Researcher: The target is a bacterial DUF2442 domain-containing protein: MSTAIEIVEARLNRIEVTDIEITAFLSDGRRISVPLAWSWRLSDATPKQRQNYEIIGNGQGIHWPDIDEDISVEGMLLGIPARHRQFSFA

The starting nanobody is: QVQLQESGGGLVQPGGSLRLSCAASGTISYYSLLGWYRQAPGKERELVASIDFLGGTEYAESVEGRFTISRDNVKNTLYLQMNSLKPEDTAMYYCRDYLSNSWGQGTQVTVSS

Modelled complex:
Amino acid sequence: MSTAIEIVEARLNRIEVTDIEITAFLSDGRRISVPLAWSWRLSDATPKQRQNYEIIGNGQGIHWPDIDEDISVEGMLLGIPARHRQFSFA
Amino acid sequence: QVQLQESGGGLVQPGGSLRLSCAASGTISYYSLLGWYRQAPGKERELVASIDFLGGTEYAESVEGRFTISRDNVKNTLYLQMNSLKPEDTAMYYCRDYLSNSWGQGTQVTVSS
């Protein structure tokens, strides 16, 4: 018989976007980085477009309105690359 | 260092089919996205299709239902099956490995009667 563990979902505090990676800074103190190259939309985007993002879903994800890209914290933690509308919170 | 080489282009009548191949001279990372782009004269290069390492695909709206992207990780090869070809599909087609940011030299597809 196992002891039940209650897991509080970590939320985004902020991100950093560079020409090679996206780093999420989480509410539980973890950092996770994924390759920018896991999104063709971000790969084709200008630096200005990459910086034009908004945190959505009360910290569950990121949306880039200029290029219609979404990335979820869950997807980053699971190693799932960004795909159009597969990881939307809306 | 990854070098990519496309093949399979050519002249085809409207409604015809072609299968493009993209062979890599080096190792493509399993975790890389792969894509096909095209560039018609006087236009910007555009994404045609992409495929990720989990098998997820995306297509340009203009080709969805007619084109199919696939990858063979054993042969280290990316494919594009093009069916129901239209004159508007005439372009130079390029393959891309996103992680290494490598491009092929291109293969010409011409759809004309």

Modeller: All structures and outcomes here are computed, from predicted complexes scored at the interface, rather than measured.

Researcher: The first candidate is Y31N+G55K+E58K. Binder Y31 makes a backbone hydrogen bond to target W38, and G55 has no steady contact. E58 packs against and hydrogen-bonds to target W40, and forms a salt bridge with R41.

Modeller: It is far inferior to the start by the score, with no reliable pose. Placing lysine beside the target's positive R41 plausibly turns attraction into repulsion.

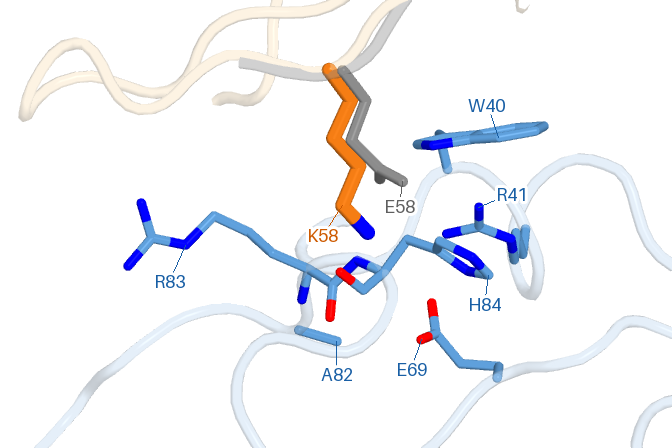
E58K overlaid on the earlier pose near target W40, R41 and R83, with the old side chain gray, the new orange and target residues blue. Throughout, dashed lines are the polar contacts of just the one model drawn; the description keeps to bonds found in a majority of the models.

Researcher: What about L33V+S50L+L54V? Binder L33 lies against target W38, S39 and P81, S50 grazes target W40, and L54 meets target I80 and P81.

Modeller: A much weaker binder is expected. L50 packs against target W40, but V33 keeps only target W38, V54 keeps only P81, and binder Y37 loses its packing on D44. The shorter valines may leave gaps.

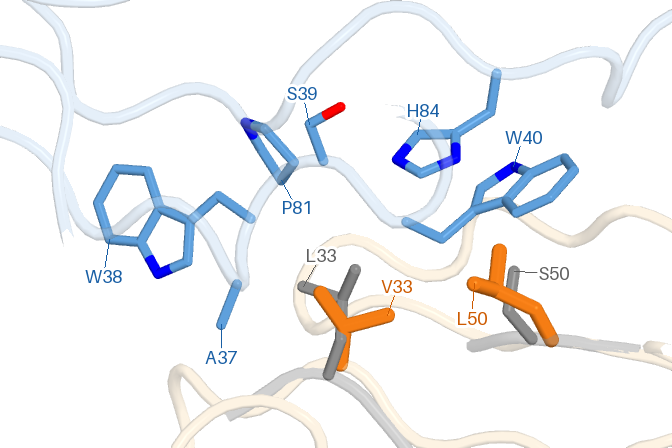
L33V+S50L near target W38, S39, W40 and P81.

Researcher: And D52M+L54I? Binder D52 touches target P81 and pairs with R83, while L54 covers target I80 and P81.

Modeller: By the score it is far inferior, and its placement is uncertain. Methionine cannot replace the salt bridge, and isoleucine's different branching may also matter.

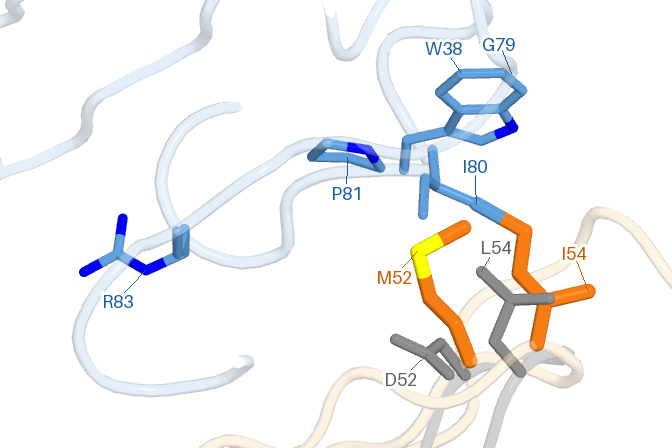
D52M+L54I beside target I80, P81 and R83.

Researcher: How does L54D+Y98N+L99F fare? L54 contacts target I80 and P81, Y98 rests on target A37, W40 and S43, and L99 meets target P35.

Modeller: It is expected to bind much more weakly, and no clear pose emerges. Small polar residues at 54 and 98 probably sacrifice hydrophobic packing.

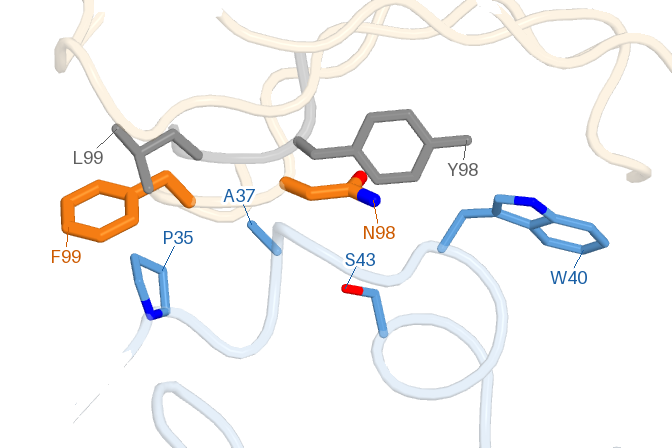
Y98N+L99F near target P35, A37, W40 and S43.

Researcher: Y31W+G56L changes the backbone partner of target W38 and a glycine that brushes target R83. What happens?

Modeller: This is far inferior by the score. W31 keeps the hydrogen bond and adds packing on W38, while L56 still only brushes R83. Binder L33 trades target W38 and P81 for W40. These contacts do not clearly explain the drop.

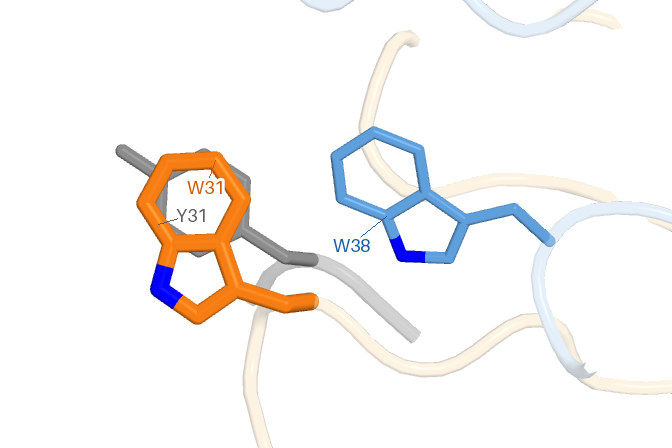
Y31W beside target W38.

Researcher: What of S29P+Y30V+F53P? Binder S29 and Y30 lack steady contacts, and F53 sits against target W38 and P81.

Modeller: Much weaker binding is expected, with no dependable pose. Losing the aromatic ring could cost packing, and the prolines could distort CDR1 and CDR2.

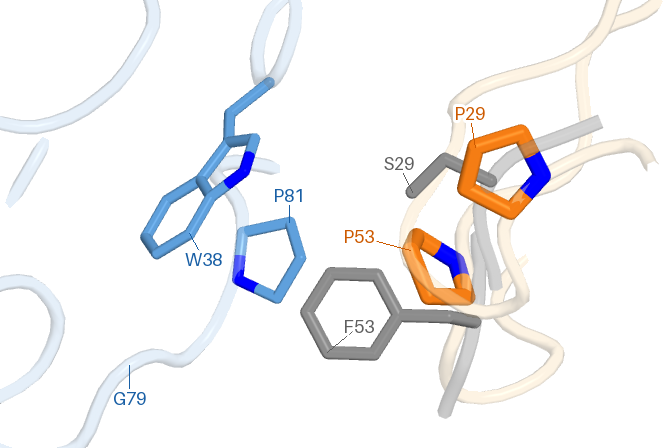
S29P+F53P with target W38, G79 and P81.

Researcher: And Y59F+Y98F? Binder Y59 has no steady partner, while Y98 contacts target A37, W40 and S43.

Modeller: It is superior by the score and replaces the start as the running best. F98 keeps the same partners and F59 still has none, so both hydroxyls appear dispensable. Binder L33 exchanges target W38 and P81 for W40, but that also happens with Y31W+G56L, so the source of the gain is unclear.

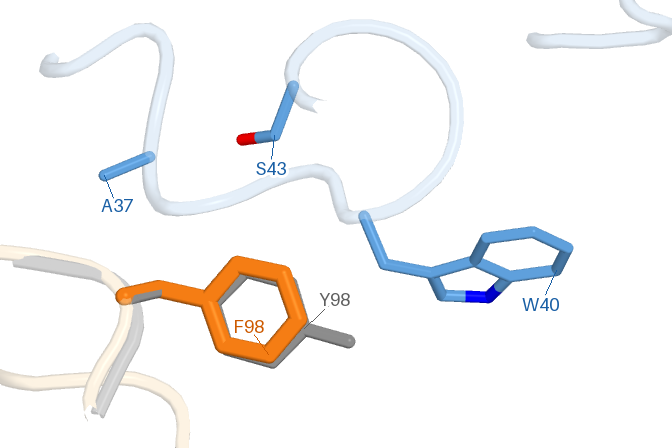
Y98F beside target A37, W40 and S43.

Researcher: On that background, what does L33I+D52R+R96Y do? L33 now touches target W40, D52 meets target P81 and hydrogen-bonds to H84, and R96 forms a salt bridge with target D44.

Modeller: It is expected to be a far weaker binder and cannot be placed reliably. Tyrosine cannot sustain the salt bridge, and R52 may be repelled by target R83.

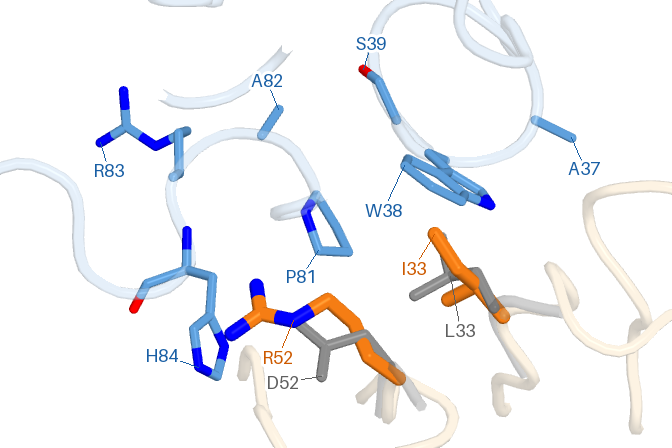
L33I+D52R overlaid on the earlier pose near target W38, P81, R83 and H84.

Researcher: How about S29V+L33F+G56E? S29 has no lasting contact, L33 leans on target W40, and G56 grazes target H84.

Modeller: The score puts it far below the running best, and the pose is unresolved. Phenylalanine may fit poorly at 33, though its effect is not isolated.

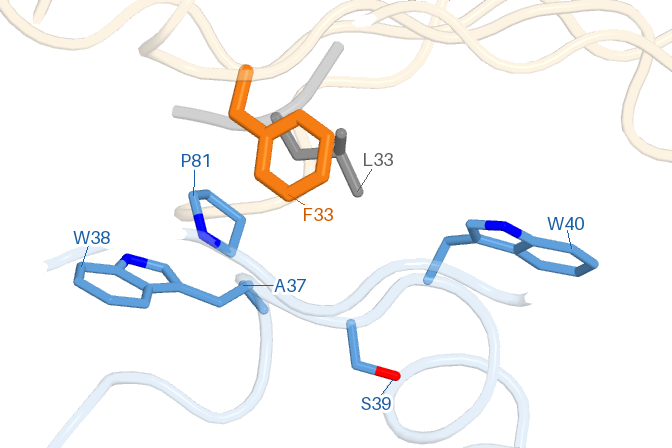
L33F near target W38, S39 and W40.

Researcher: L33V+D52M alters the leucine against target W40 and the aspartate against target P81 and H84. What is predicted?

Modeller: A much weaker binder, without a convincing pose. Valine has less reach, and methionine probably forfeits the hydrogen bond to H84.

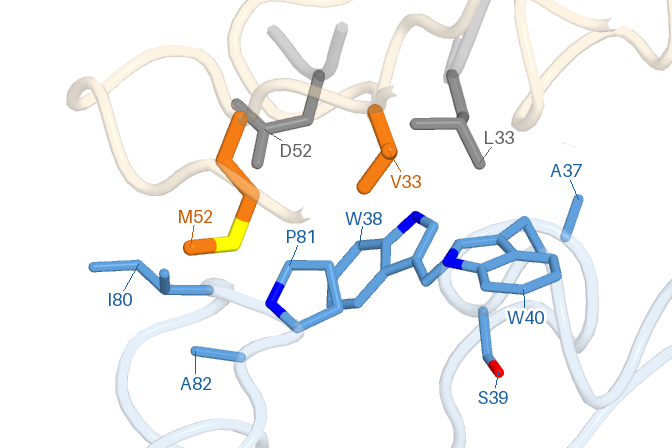
L33V+D52M near target W38, W40 and P81.

Researcher: And Y31V+D52T+E58F? Y31 bonds through its backbone to target W38, D52 engages target P81 and H84, and E58 holds target W40 and R41.

Modeller: That is far inferior by the score, with no trustworthy placement. Removing both acids likely weakens attraction to this arginine-rich surface.

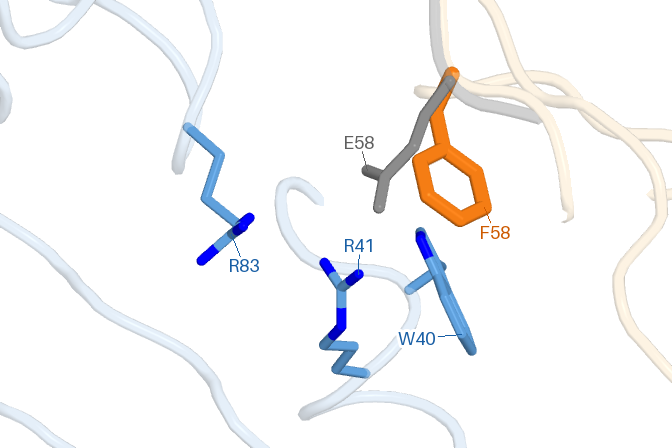
E58F overlaid on the earlier pose beside target W40, R41 and R83.

Researcher: What about S50R+F53L+R96I? S50 skims target W40, F53 contacts target W38 and P81, and R96 pairs with target D44.

Modeller: Binding is expected to be far weaker, and the pose is uncertain. A lost salt bridge, a lost ring and crowding at 50 are all possible causes.

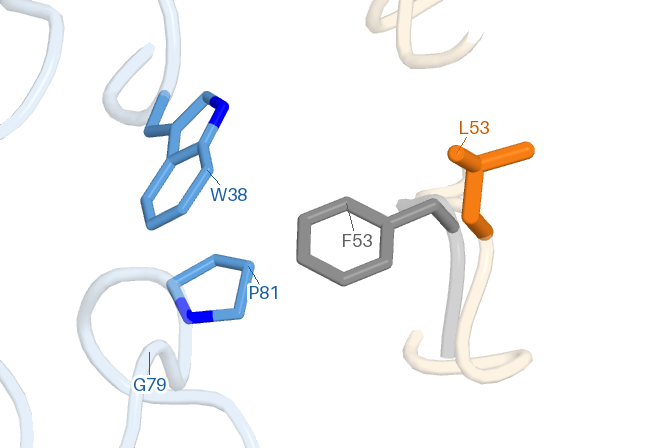
F53L overlaid on the earlier pose near target W38, G79 and P81.

Researcher: How does G56R+E58Y+F98M compare? G56 lightly touches target H84, E58 engages target W40 and R41, and F98 covers target A37, W40 and S43.

Modeller: By the score it is much inferior, with no settled pose. Tyrosine lacks the charge to pair with R41, and flexible methionine may substitute poorly for a flat ring.

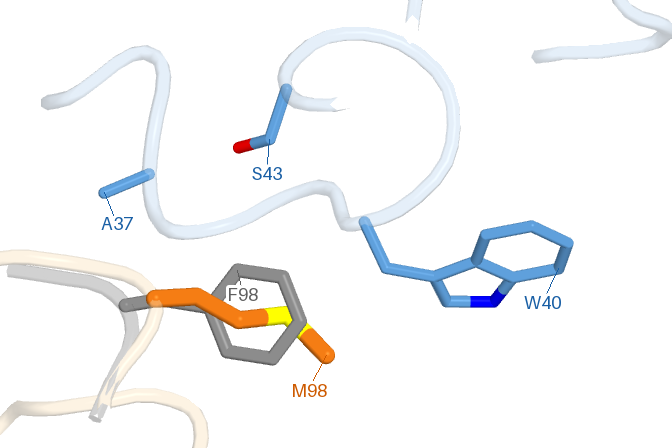
F98M overlaid on the earlier pose beside target A37, W40 and S43.

Researcher: What of Y31L+F53Y+G55F? Y31 has its backbone bond to target W38, F53 lies on target W38 and P81, and G55 grazes target H84.

Modeller: It is expected to be a stronger binder and becomes the running best. L31 retains the backbone bond, and F55 still only grazes H84. Y53 preserves the packing and adds a hydrogen bond to the backbone of target G79. Binder L33 regains target W38, and binder E64 gains a salt bridge with target R85. The new hydroxyl plausibly helps, but no single change can take the credit.

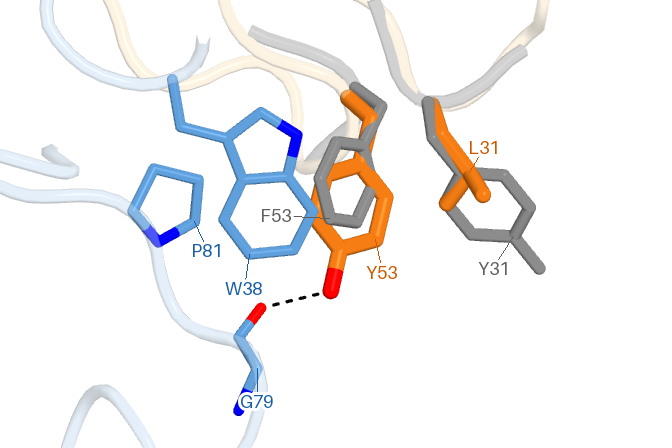
Y31L+F53Y near target W38, G79 and P81.

Researcher: From there, what does L33Q+E58Y do? L33 packs against target W38, S39 and W40. E58 touches target W40 and R83, hydrogen-bonds to W40 and pairs with R41.

Modeller: It is far inferior by the score. Q33 hydrogen-bonds to the backbone of target A37 and W38, Y58 keeps only packing on W40, and binder E64 loses target R85. Binder L54 trades target H84 for P81. The new bonds apparently cannot offset the lost packing and salt bridges.

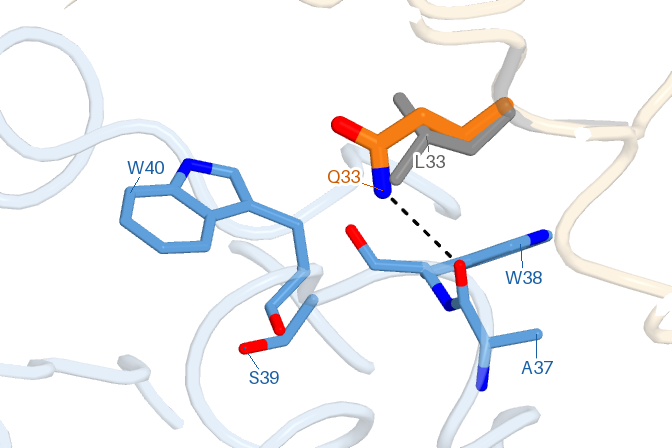
L33Q beside target A37, W38, S39 and W40.

Researcher: And D52R+E58K+F98L? D52 contacts target P81 and H84, E58 meets target W40, R41 and R83, and F98 rests on target A37, W40 and S43.

Modeller: A far weaker binder is expected, with no reliable pose. Reversing both charges near target arginines probably causes repulsion, and leucine may cover W40 less well.

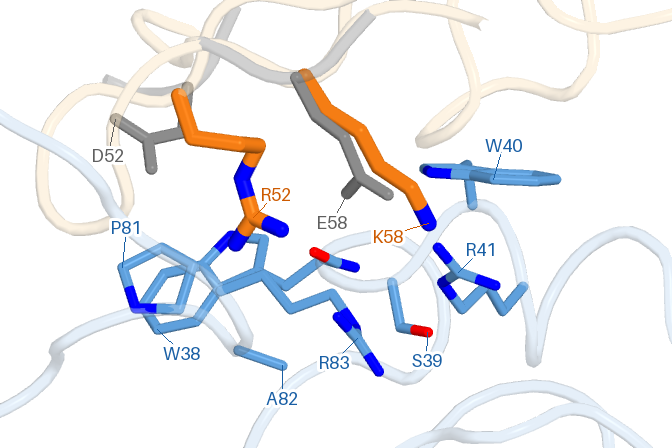
D52R+E58K overlaid on the earlier pose near target W40, R41, P81 and R83.

Researcher: Which design is best overall?

Modeller: The one carrying Y31L+F53Y+G55F+Y59F+Y98F, which has a confidently predicted interface and is far superior to the start by the score: QVQLQESGGGLVQPGGSLRLSCAASGTISYLSLLGWYRQAPGKERELVASIDYLFGTEFAESVEGRFTISRDNVKNTLYLQMNSLKPEDTAMYYCRDFLSNSWGQGTQVTVSS

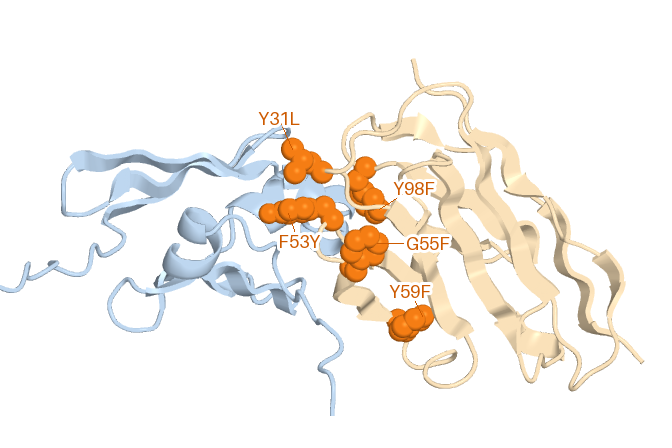
The final complex, with the target pale blue, the binder pale orange and side chains that differ from the start as orange spheres.

Researcher: What does this target want from a binder?

Modeller: The predictions favor hydrophobic packing around target W38, W40, I80 and P81, supplied by binder leucines at 33, 47 and 54, tyrosine at 53 and phenylalanine at 98, with L99 against target P35. Position 31 bonds through its backbone and accommodates leucine or tyrosine.

Around that core they favor complementary polar groups: binder D52 with target H84, E58 with target W40 and R41, E64 with target R85, and Y37 and R96 with target D44.

They disfavor replacing L33, L54 or G56, removing the rings at 53 or 98, and neutralizing or reversing the charges at 52, 58 or 96. Every candidate combines changes, so each of these single-position preferences remains an inference.